# Antibody variants against minor tail protein

Target, minor tail protein: MAVTAGIYPKMFESALLEEIKLDTDTVKVMLCTSASNAYSGRNTVKYKADVTNEVTGTGYTAGGVTLSGTRISSATGAVYTFDFSTDPVWTTSTITARYAVFYDDTPTNKPLLVWWDFGQDEISSSGNFTLTLSASGIFTLTAS

Starting antibody Fv, each chain numbered sequentially: VH: QVQLQESGPGLVKPSETLSLTCTVSGSFSSNYRWHWVRQPPGKGLEGLGVISYHGSAYYNSALMSRVTISKDNSKSQVSLKMSSLTAADTAVYYCARRTSGIGLDVWGQGTTVTVSS VL: DIQMTQSPSSLSASLGDRVTISCSASQGIGNYVNWYQQKPDGTVKLLIYYTNTLYSGVPSRFSGSGSGTDYTLTISSLQPEDIATYYCQQPYDFLTTFGGGTKLEIK

Predicted complex (target, then binder):
């Protein structure tokens, strides 16, 4: 099973018009079902409230979980990296999810950052649902 | 089956630079971070630093002025350099693979380094 | 760096005993605690990650618990092959740190 991911195009509006601060803002990740517009609407959605069909189920709280640990929000050479040192986990959960949606929780409107498509429904049954961040982080931008 | 093997000099003089290499047989992908961990005689494990697949490195704050971790993806190798050695740097040195979402799940056998005049 | 304080530093127990080892972090670490076993020959193995998830191949007599800053490793029925030094470790930061270790001996 392969995860595909992308930056929401409207994130660049939010960043370049000073709505988000990825060095200090609280970042969250929520899970969405296969019925969601998390991917299909990716070119038009801008804010958390634009995304439909967030997961419900035991061990899941609306809005998802806060990214934690040490953050990277900086460039080294030509590459900007945005990353957190921990993987998000929903413990003792019974949920089914197709998408993960990362968003900035600090601004009032909660701008979207990145979507993940798991490629299939992923299921937990009274267990851990873990998002495995790659060693490359949530996203990178290469200036060249 | 992943295996890690540390190599380098066993005896080094004070003030010199230690150079160790970890050779990885098996997968060397962006899903991993590579750690160096040491253990002085009779003491516990001490993390020295970590390097990601893309080359970002983080170091133990007490040692960061003397330690450099690098990698060569084409040779599946991770290297440690530590300058200005003292007797306190005598230890067994391990490399370890950190699998995202899990932990340090593959360890090398360790190599003993003695710093003595 | 996040400090991990482990207790006791050494422990003697009889075969079949229930053994508990404690670990305390200098700040909240969100259940990001791993446990490692180091055999007398120096071999290090991952036992438990994310507080209470057993790594593949680890016997079910090993378990973990805790939250916030305080975590424990439990061996429900001590076996001869469990003679080792046990370390907690926080992967909450990119630079991980270890506890001081608990040397476990059998009476």
């Amino acid at each position: 099973m392969a995860v595909t991911a992308g930056i929401y195009p409207k994130m660049f509006e939010s960043a370049l018009l000073e709505e988000i601060k990825l060095d200090t803002d609280t970042v969250k990740v929520m899970l969405c079902t296969s019925a969601s517009n998390a991917y299909s609407g990716r070119n038009t959605v801008k804010y958390k409230a634009d995304v439909t069909n967030e997961v419900t189920g035991t061990g899941y709280t609306a809005g998802g979980v806060t990214l934690s640990g040490t953050r990277i929000s900086s460039a080294t050479g030509a590459v900007y990296t945005f990353d957190f040192s921990t993987d998000p986990v929903w413990t003792t959960s019974t949920i089914t999810a197709r998408y993960a949606v990362f968003y900035d929780d600090t601004p009032t409107n909660k701008p979207l950052l990145v979507w993940w498509d798991f490629g299939q429904d992923e299921i937990s049954s009274s267990g851990n649902f873990t998002l495995t961040l790659s060693a490359s982080g949530i996203f990178t931008l290469t200036a060249s | 089956q992943v295996q890690l093997q540390e190599s380098g000099p066993g005896l080094v003089k004070p003030s010199e630079t230690l150079s160790l290499t970890c050779t990885v047989s098996g997968s060397f992908s962006s899903n991993y971070r590579w750690h160096w961990v040491r253990q002085p005689p009779g003491k516990g494990l001490e993390g020295l630093g970590v390097i990601s697949y893309h080359g970002s490195a983080y170091y133990n704050s007490a040692l960061m002025s003397r330690v450099t971790i690098s990698k060569d993806n084409s040779k599946s190798q991770v290297s440690l350099k530590m300058s200005s050695l003292t007797a306190a740097d005598t230890a067994v040195y391990y490399c370890a693979r950190r699998t995202s979402g899990i932990g340090l799940d593959v360890w090398g056998q360790g190599t003993t380094v003695t710093v003595s005049s | 760096d996040i400090q991990m304080t482990q207790s006791p530093s050494s422990l003697s127990a009889s075969l079949g005993d229930r053994v508990t080892i404690s670990c305390s972090a200098s700040q909240g670490i969100g259940n990001y605690v791993n446990w490692y076993q180091q055999k007398p020959d120096g071999t290090v193995k991952l036992l438990i990650y994310y507080t209470n998830t057993l790594y593949s191949g680890v016997p079910s007599r090993f378990s973990g618990s805790g939250s916030g800053t305080d975590y424990t490793l439990t061996i429900s029925s001590l076996q001869p092959e469990d003679i080792a030094t046990y370390y907690c470790q926080q992967p909450y930061d990119f630079l991980t740190t270890f506890g001081g270790g608990t040397k476990l001996e059998i009476k």

All structures and binding outcomes here are computed predictions rather than measurements.

## Variant 1

If I introduce heavy p.Ser56Pro, does predicted binding go down?

Prediction: No, it goes up. In CDR-H2, serine makes no stable target contact, whereas proline rests against target Ile72. Heavy His54 also gains contact with target Val79. The nonpolar ring probably suits isoleucine and may steady the loop. This becomes the running best.

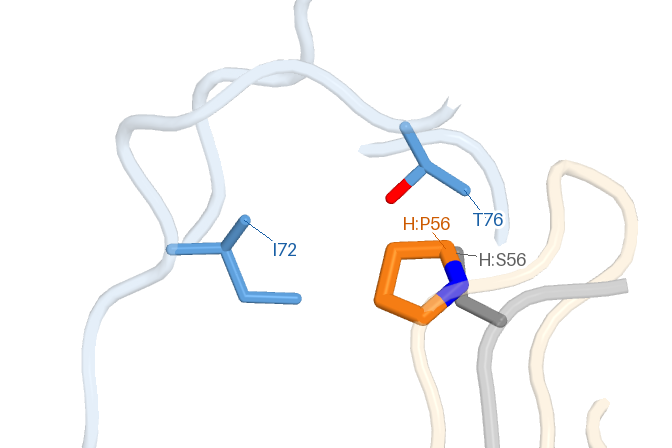
Heavy p.Ser56Pro near target Ile72 and Thr76, with the old side chain gray, the new one orange and target residues blue. Dashes in these pictures mark polar contacts in a single prediction; only those that persist from model to model count as bonds in the text.

## Variant 2

Is heavy p.Arg33Lys expected to increase affinity for the target?

Prediction: No; a decrease is expected. Lysine keeps this CDR-H1 position's salt bridge to target Asp83 and its contact with Ala135. Other contacts disappear, including heavy Pro56 with target Ile72 and light Tyr92 with target Ser68, so preserving charge appears insufficient.

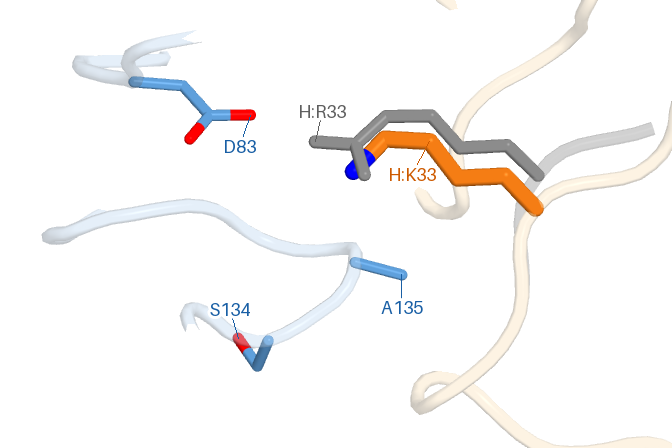
Heavy p.Arg33Lys beside target Asp83, Ser134 and Ala135.

## Variant 3

Hypothetically, would heavy p.His54Tyr/p.Tyr58Asp with light p.Phe94Ile make modelled binding worse or better?

Prediction: Much worse, with no reliable bound arrangement. In the running best, heavy His54 contacts target Val79 and Ser136, heavy Tyr58 leans on target Ile72, and light Phe94 covers target Thr70–Ile72 and Asp83–Ser85. Losing ring packing around target Ile72 could matter, but no single mutation can be blamed.

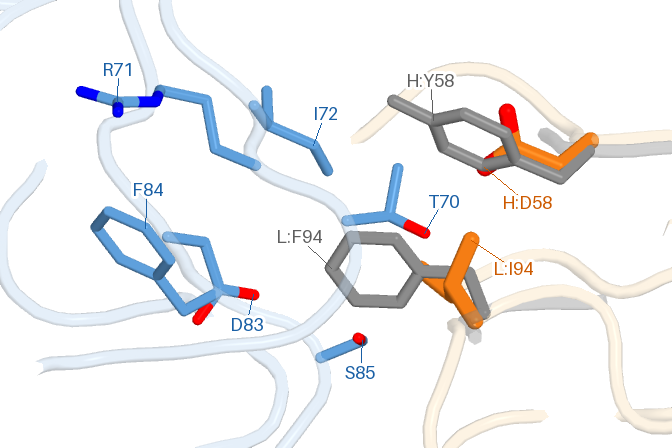
Light p.Phe94Ile and heavy p.Tyr58Asp overlaid on the earlier pose, near target Thr70–Ile72 and Asp83–Ser85.

## Variant 4

If I introduce heavy p.Arg33Tyr, does predicted binding go down?

Prediction: No, it holds about steady. Tyrosine replaces the salt bridge to target Asp83 with a hydrogen bond and still meets Ala135, while heavy His54 loses target Val79. Since lysine fares worse, reach and shape may matter more than charge. The running best keeps arginine.

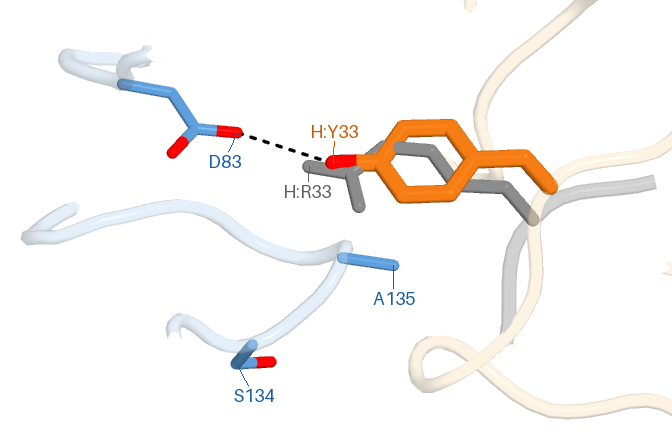
Heavy p.Arg33Tyr beside target Asp83, Ser134 and Ala135.

## Variant 5

Is heavy p.Pro56Arg/p.Gly101Thr with light p.Tyr32Ile expected to increase affinity?

Prediction: No; a large decrease is expected, and the complex cannot be placed confidently. Beforehand, heavy Pro56 touches target Ile72, the heavy Gly101 backbone hydrogen-bonds to target Asp87, and light Tyr32 lies against target Thr86 and Asp87. Branched side chains may fit poorly around that target loop, though the three effects are inseparable.

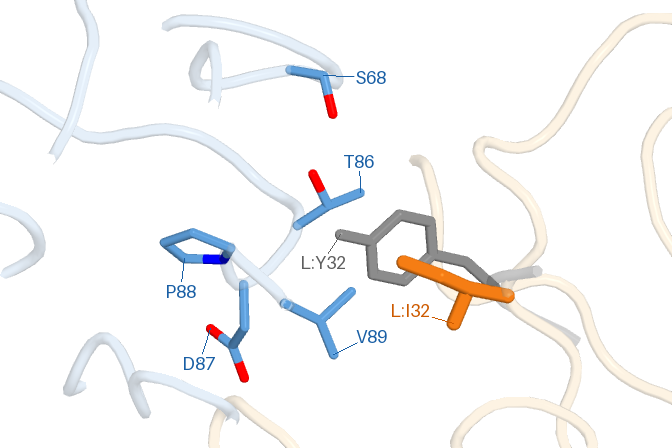
Light p.Tyr32Ile near target Ser68 and Thr86–Val89.

## Variant 6

Hypothetically, would light p.Tyr50His make modelled binding worse or better?

Prediction: Worse. This CDR-L2 tyrosine spans target Val89, Thr91 and Asn128, but histidine reaches only Val89. Its smaller, more polar ring probably covers the patch less well.

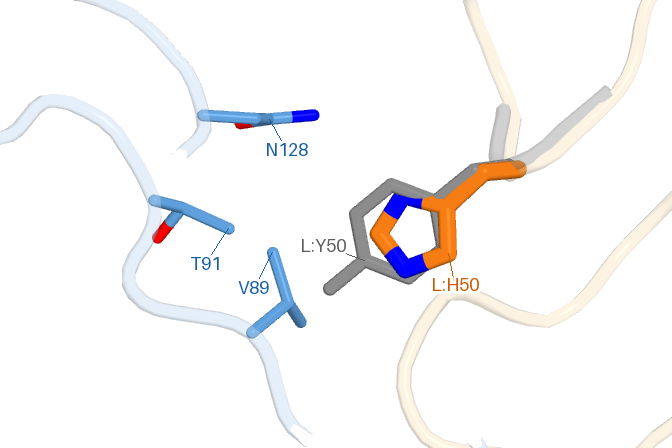
Light p.Tyr50His beside target Val89, Thr91 and Asn128.

## Variant 7

If I introduce heavy p.Gly101Leu, does predicted binding go down?

Prediction: Yes, it drops. Leucine keeps the CDR-H3 backbone hydrogen bond to target Asp87 and adds contacts with Val89 and Thr130. However, heavy Ser100 loses its hydrogen bond to target Ala135, light Tyr32 its packing on target Asp87, and light Tyr92 its contact with target Ser68. The added bulk may displace neighbouring loops.

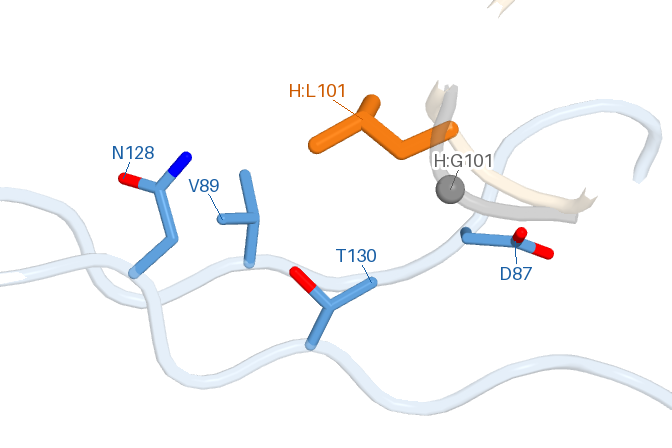
Heavy p.Gly101Leu near target Asp87, Val89 and Thr130, with the old binder overlaid on the new pose.

## Variant 8

Is light p.Tyr50Val/p.Pro91Leu/p.Phe94Leu expected to increase affinity?

Prediction: No; a decrease is expected. Light Val50 has none of tyrosine's lasting contacts, and light Leu91, like proline, only grazes the target. Light Leu94 retains target Thr70, Ile72 and Ser85 and adds a backbone hydrogen bond to Thr70, but loses Arg71, Asp83 and Phe84. Reduced aromatic coverage is a plausible shared cause.

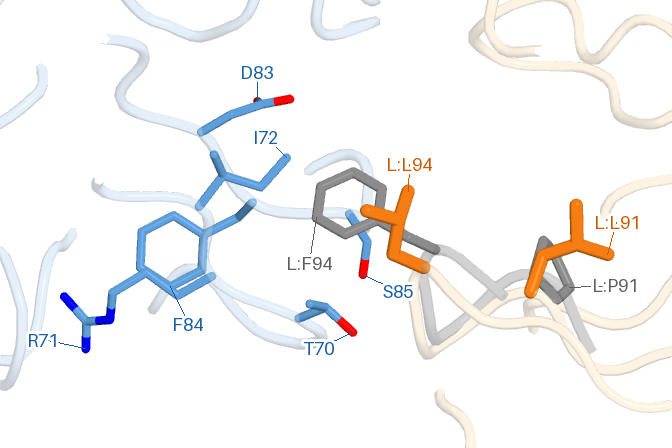
Light p.Pro91Leu/p.Phe94Leu near target Thr70–Ile72 and Asp83–Ser85.

## Variant 9

Hypothetically, would light p.Tyr50Leu make modelled binding worse or better?

Prediction: Worse. Like histidine, leucine keeps target Val89 but misses Thr91 and Asn128. Heavy His54, Pro56 and Ser100 lose contacts too. Hydrophobicity alone seems unable to replace a broad ring.

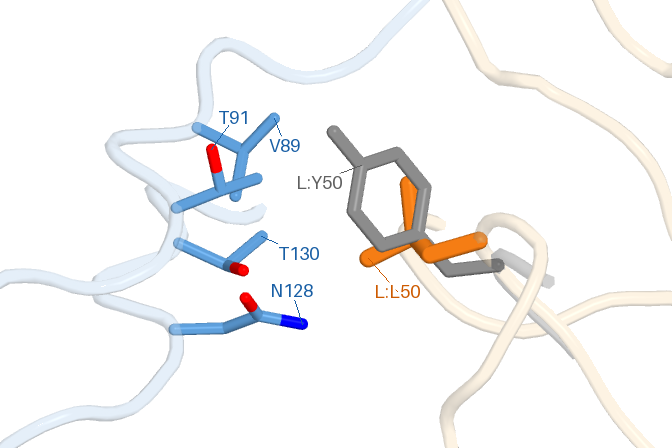
Light p.Tyr50Leu beside target Val89, Thr91 and Asn128.

## Variant 10

If I introduce light p.Phe94Asn, does predicted binding go down?

Prediction: Yes, it drops sharply, leaving no dependable model of the complex. This CDR-L3 phenylalanine lies across two target segments, Thr70–Ile72 and Asp83–Ser85. Small, polar asparagine probably cannot bridge them, which points to the ring as an anchor.

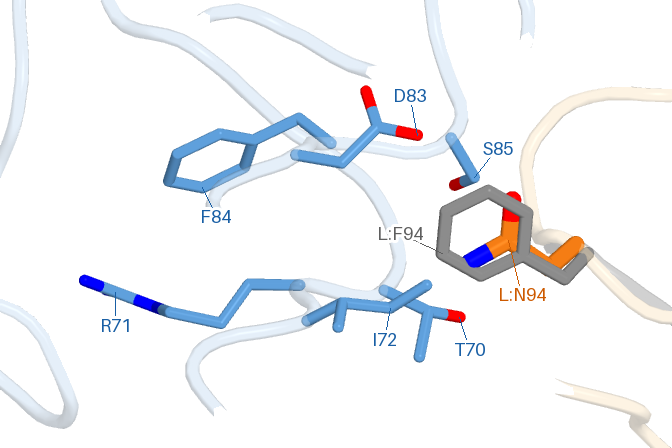
Light p.Phe94Asn overlaid on the earlier pose, near target Thr70–Ile72 and Asp83–Ser85.

## Variant 11

Is heavy p.Pro56Asp expected to increase affinity?

Prediction: No; a decrease is expected. Aspartate still touches target Ile72 and adds a hydrogen bond to Thr76, so the contacts do not explain the decline. Placing a charge against isoleucine, or losing proline's rigidity, may be costly.

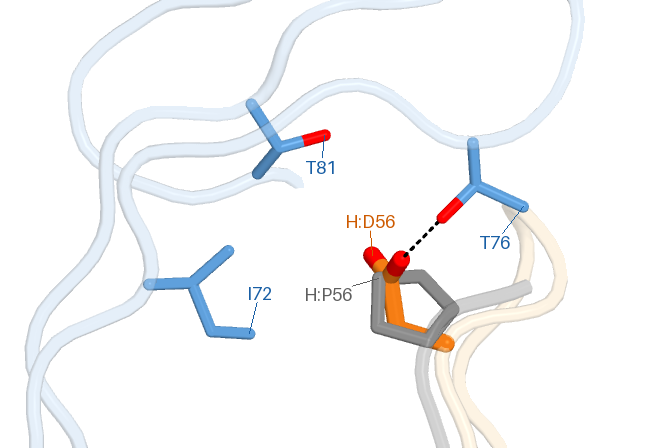
Heavy p.Pro56Asp beside target Ile72, Thr76 and Thr81.

## Variant 12

Hypothetically, would heavy p.His54Arg make modelled binding worse or better?

Prediction: Worse. This CDR-H2 histidine nestles against target Val79 and hydrogen-bonds to Ser136, whereas arginine merely brushes Ala135 and Ser136. Heavy Arg33 gains a hydrogen bond to target Leu133, but heavy Ser100 loses one, and heavy Pro56 leaves target Ile72. The compact ring appears to fit better.

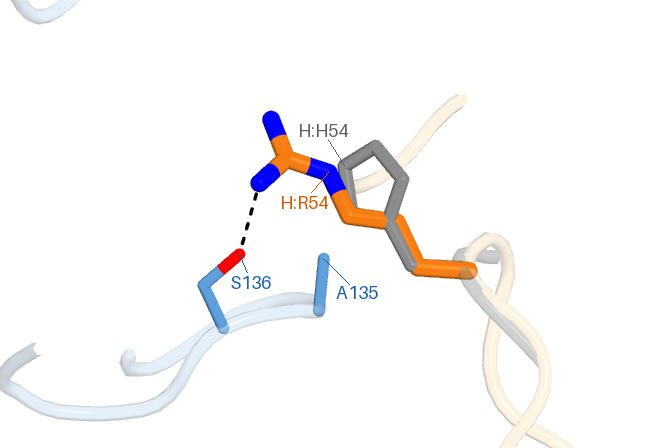
Heavy p.His54Arg near target Ala135 and Ser136, with the old binder overlaid on the new pose.

## Variant 13

If I introduce light p.Tyr92Gly, does predicted binding go down?

Prediction: Yes, it drops steeply, and the bound position becomes uncertain. This CDR-L3 tyrosine sits against target Ser68, Gly69 and Thr86, hydrogen-bonding to the Gly69 backbone and, through its own backbone, to Ser85. Glycine removes the ring and may also loosen the loop.

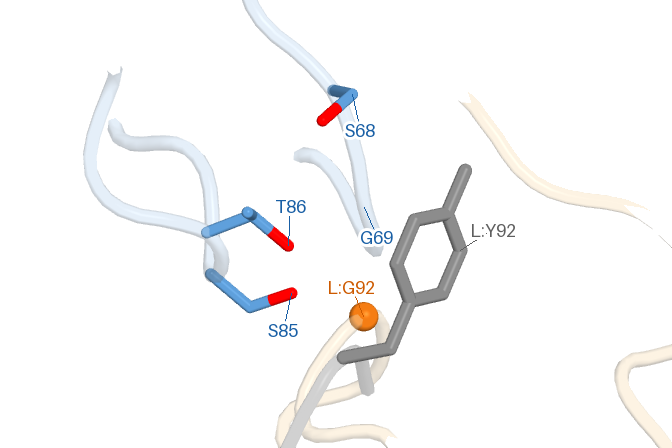
Light p.Tyr92Gly beside target Ser68, Gly69, Ser85 and Thr86.

## Variant 14

Is light p.Tyr92Glu expected to increase affinity?

Prediction: No; a large decrease is expected, again without a trustworthy bound model. Glutamate offers length and polarity, but no flat face for target Gly69 and Thr86. Together with the glycine result, this suggests that the position needs tyrosine's ring.

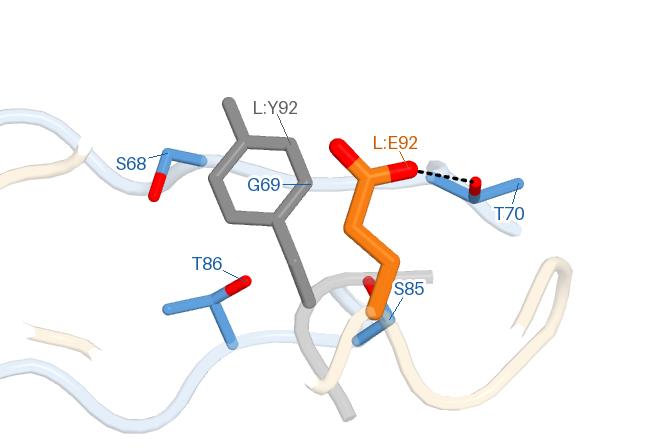
Light p.Tyr92Glu beside target Ser68–Thr70, Ser85 and Thr86.

## Variant 15

Hypothetically, would light p.Asp93Asn make modelled binding worse or better?

Prediction: Better. Asparagine preserves this CDR-L3 position's hydrogen bond to target Thr70 and adds one to that residue's backbone. Light Phe94 also gains a backbone hydrogen bond to target Thr70, while losing contact with Asp83. An amide can donate as well as accept hydrogen bonds, which probably helps. This becomes the running best.

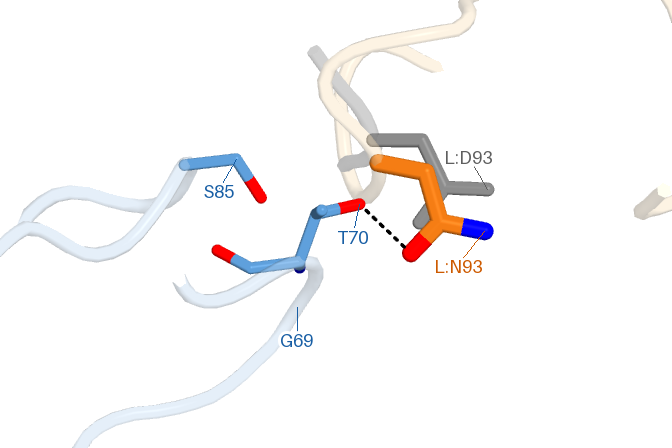
Light p.Asp93Asn beside target Gly69, Thr70 and Ser85.

## Variant 16

If I introduce heavy p.Asn31Glu with light p.Tyr32Phe/p.Tyr50Phe, does predicted binding go down?

Prediction: No, it goes up. Heavy Glu31 in CDR-H1, like asparagine, only skims target Ala135. Light Phe32 in CDR-L1 keeps target Thr86 but gives up packing and hydrogen bonding with Asp87. Light Phe50 holds target Val89 and Thr91 and adds Asn128, which tyrosine no longer reaches after variant 15. Both hydroxyls appear dispensable in this combination, but the gain cannot be assigned to one mutation. All three enter the running best.

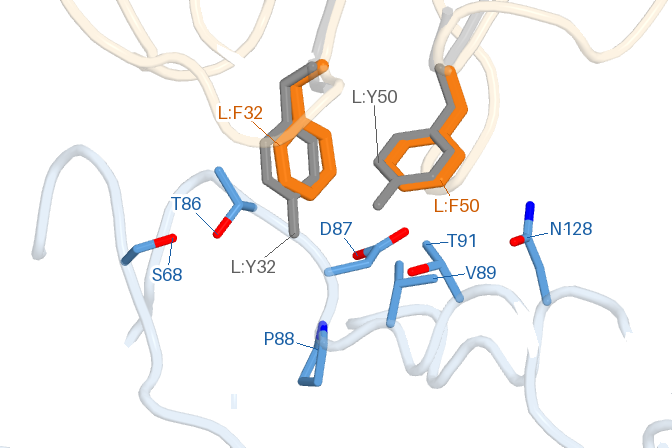
Light p.Tyr32Phe/p.Tyr50Phe near target Thr86–Val89, Thr91 and Asn128.

## Variant 17

Is heavy p.Tyr58Ser expected to increase affinity?

Prediction: No; a large decrease is expected, with no convincing placement on the target. This CDR-H2 tyrosine presses on target Thr70 and Ile72 and hydrogen-bonds to the Arg71 backbone. Serine retains a hydroxyl but probably lacks the reach and surface for either role.

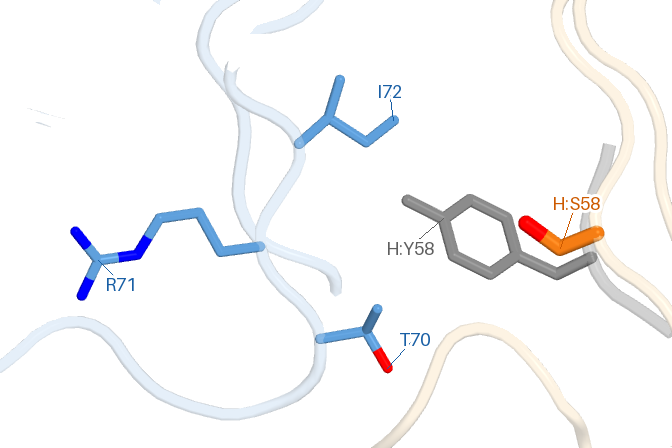
Heavy p.Tyr58Ser overlaid on the earlier pose, near target Thr70, Arg71 and Ile72.

## The overall best

Variant 16 is the best design, with a confidently modelled interface and far better predicted binding than the start. It carries heavy p.Asn31Glu/p.Ser56Pro and light p.Tyr32Phe/p.Tyr50Phe/p.Asp93Asn.

Final sequence: VH: QVQLQESGPGLVKPSETLSLTCTVSGSFSSEYRWHWVRQPPGKGLEGLGVISYHGPAYYNSALMSRVTISKDNSKSQVSLKMSSLTAADTAVYYCARRTSGIGLDVWGQGTTVTVSS VL: DIQMTQSPSSLSASLGDRVTISCSASQGIGNFVNWYQQKPDGTVKLLIYFTNTLYSGVPSRFSGSGSGTDYTLTISSLQPEDIATYYCQQPYNFLTTFGGGTKLEIK

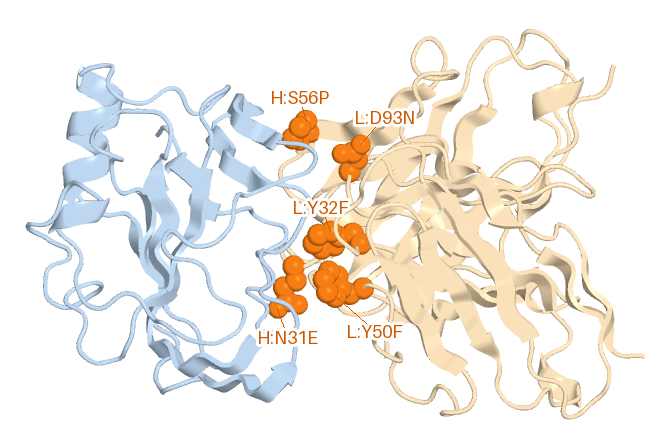
The final complex, with the target pale blue, the binder pale orange and side chains that differ from the start as orange spheres.

## What this target wants from a binder

The predictions favor broad aromatic rings. Light Tyr92 covers target Ser68, Gly69 and Thr86, while light Phe94 and heavy Tyr58 share target Thr70 and Ile72; these three appear to anchor the interface. Light position 50 prefers tyrosine or phenylalanine over target Val89 and Thr91, and light position 32 accommodates either ring against target Thr86.

Around these rings, the predictions favor heavy Pro56 against target Ile72, heavy His54 near target Val79, and light Asn93 hydrogen-bonding to target Thr70. Target Asp83 pairs about equally well with arginine or tyrosine at heavy position 33.

They disfavor small or polar replacements for the anchoring rings, histidine or leucine at light position 50, and leucine's bulk at heavy Gly101. On the heavy chain, Lys33, Arg54 and Asp56 also lower predicted binding, so a retained salt bridge or an extra hydrogen bond is no assurance of a better fit.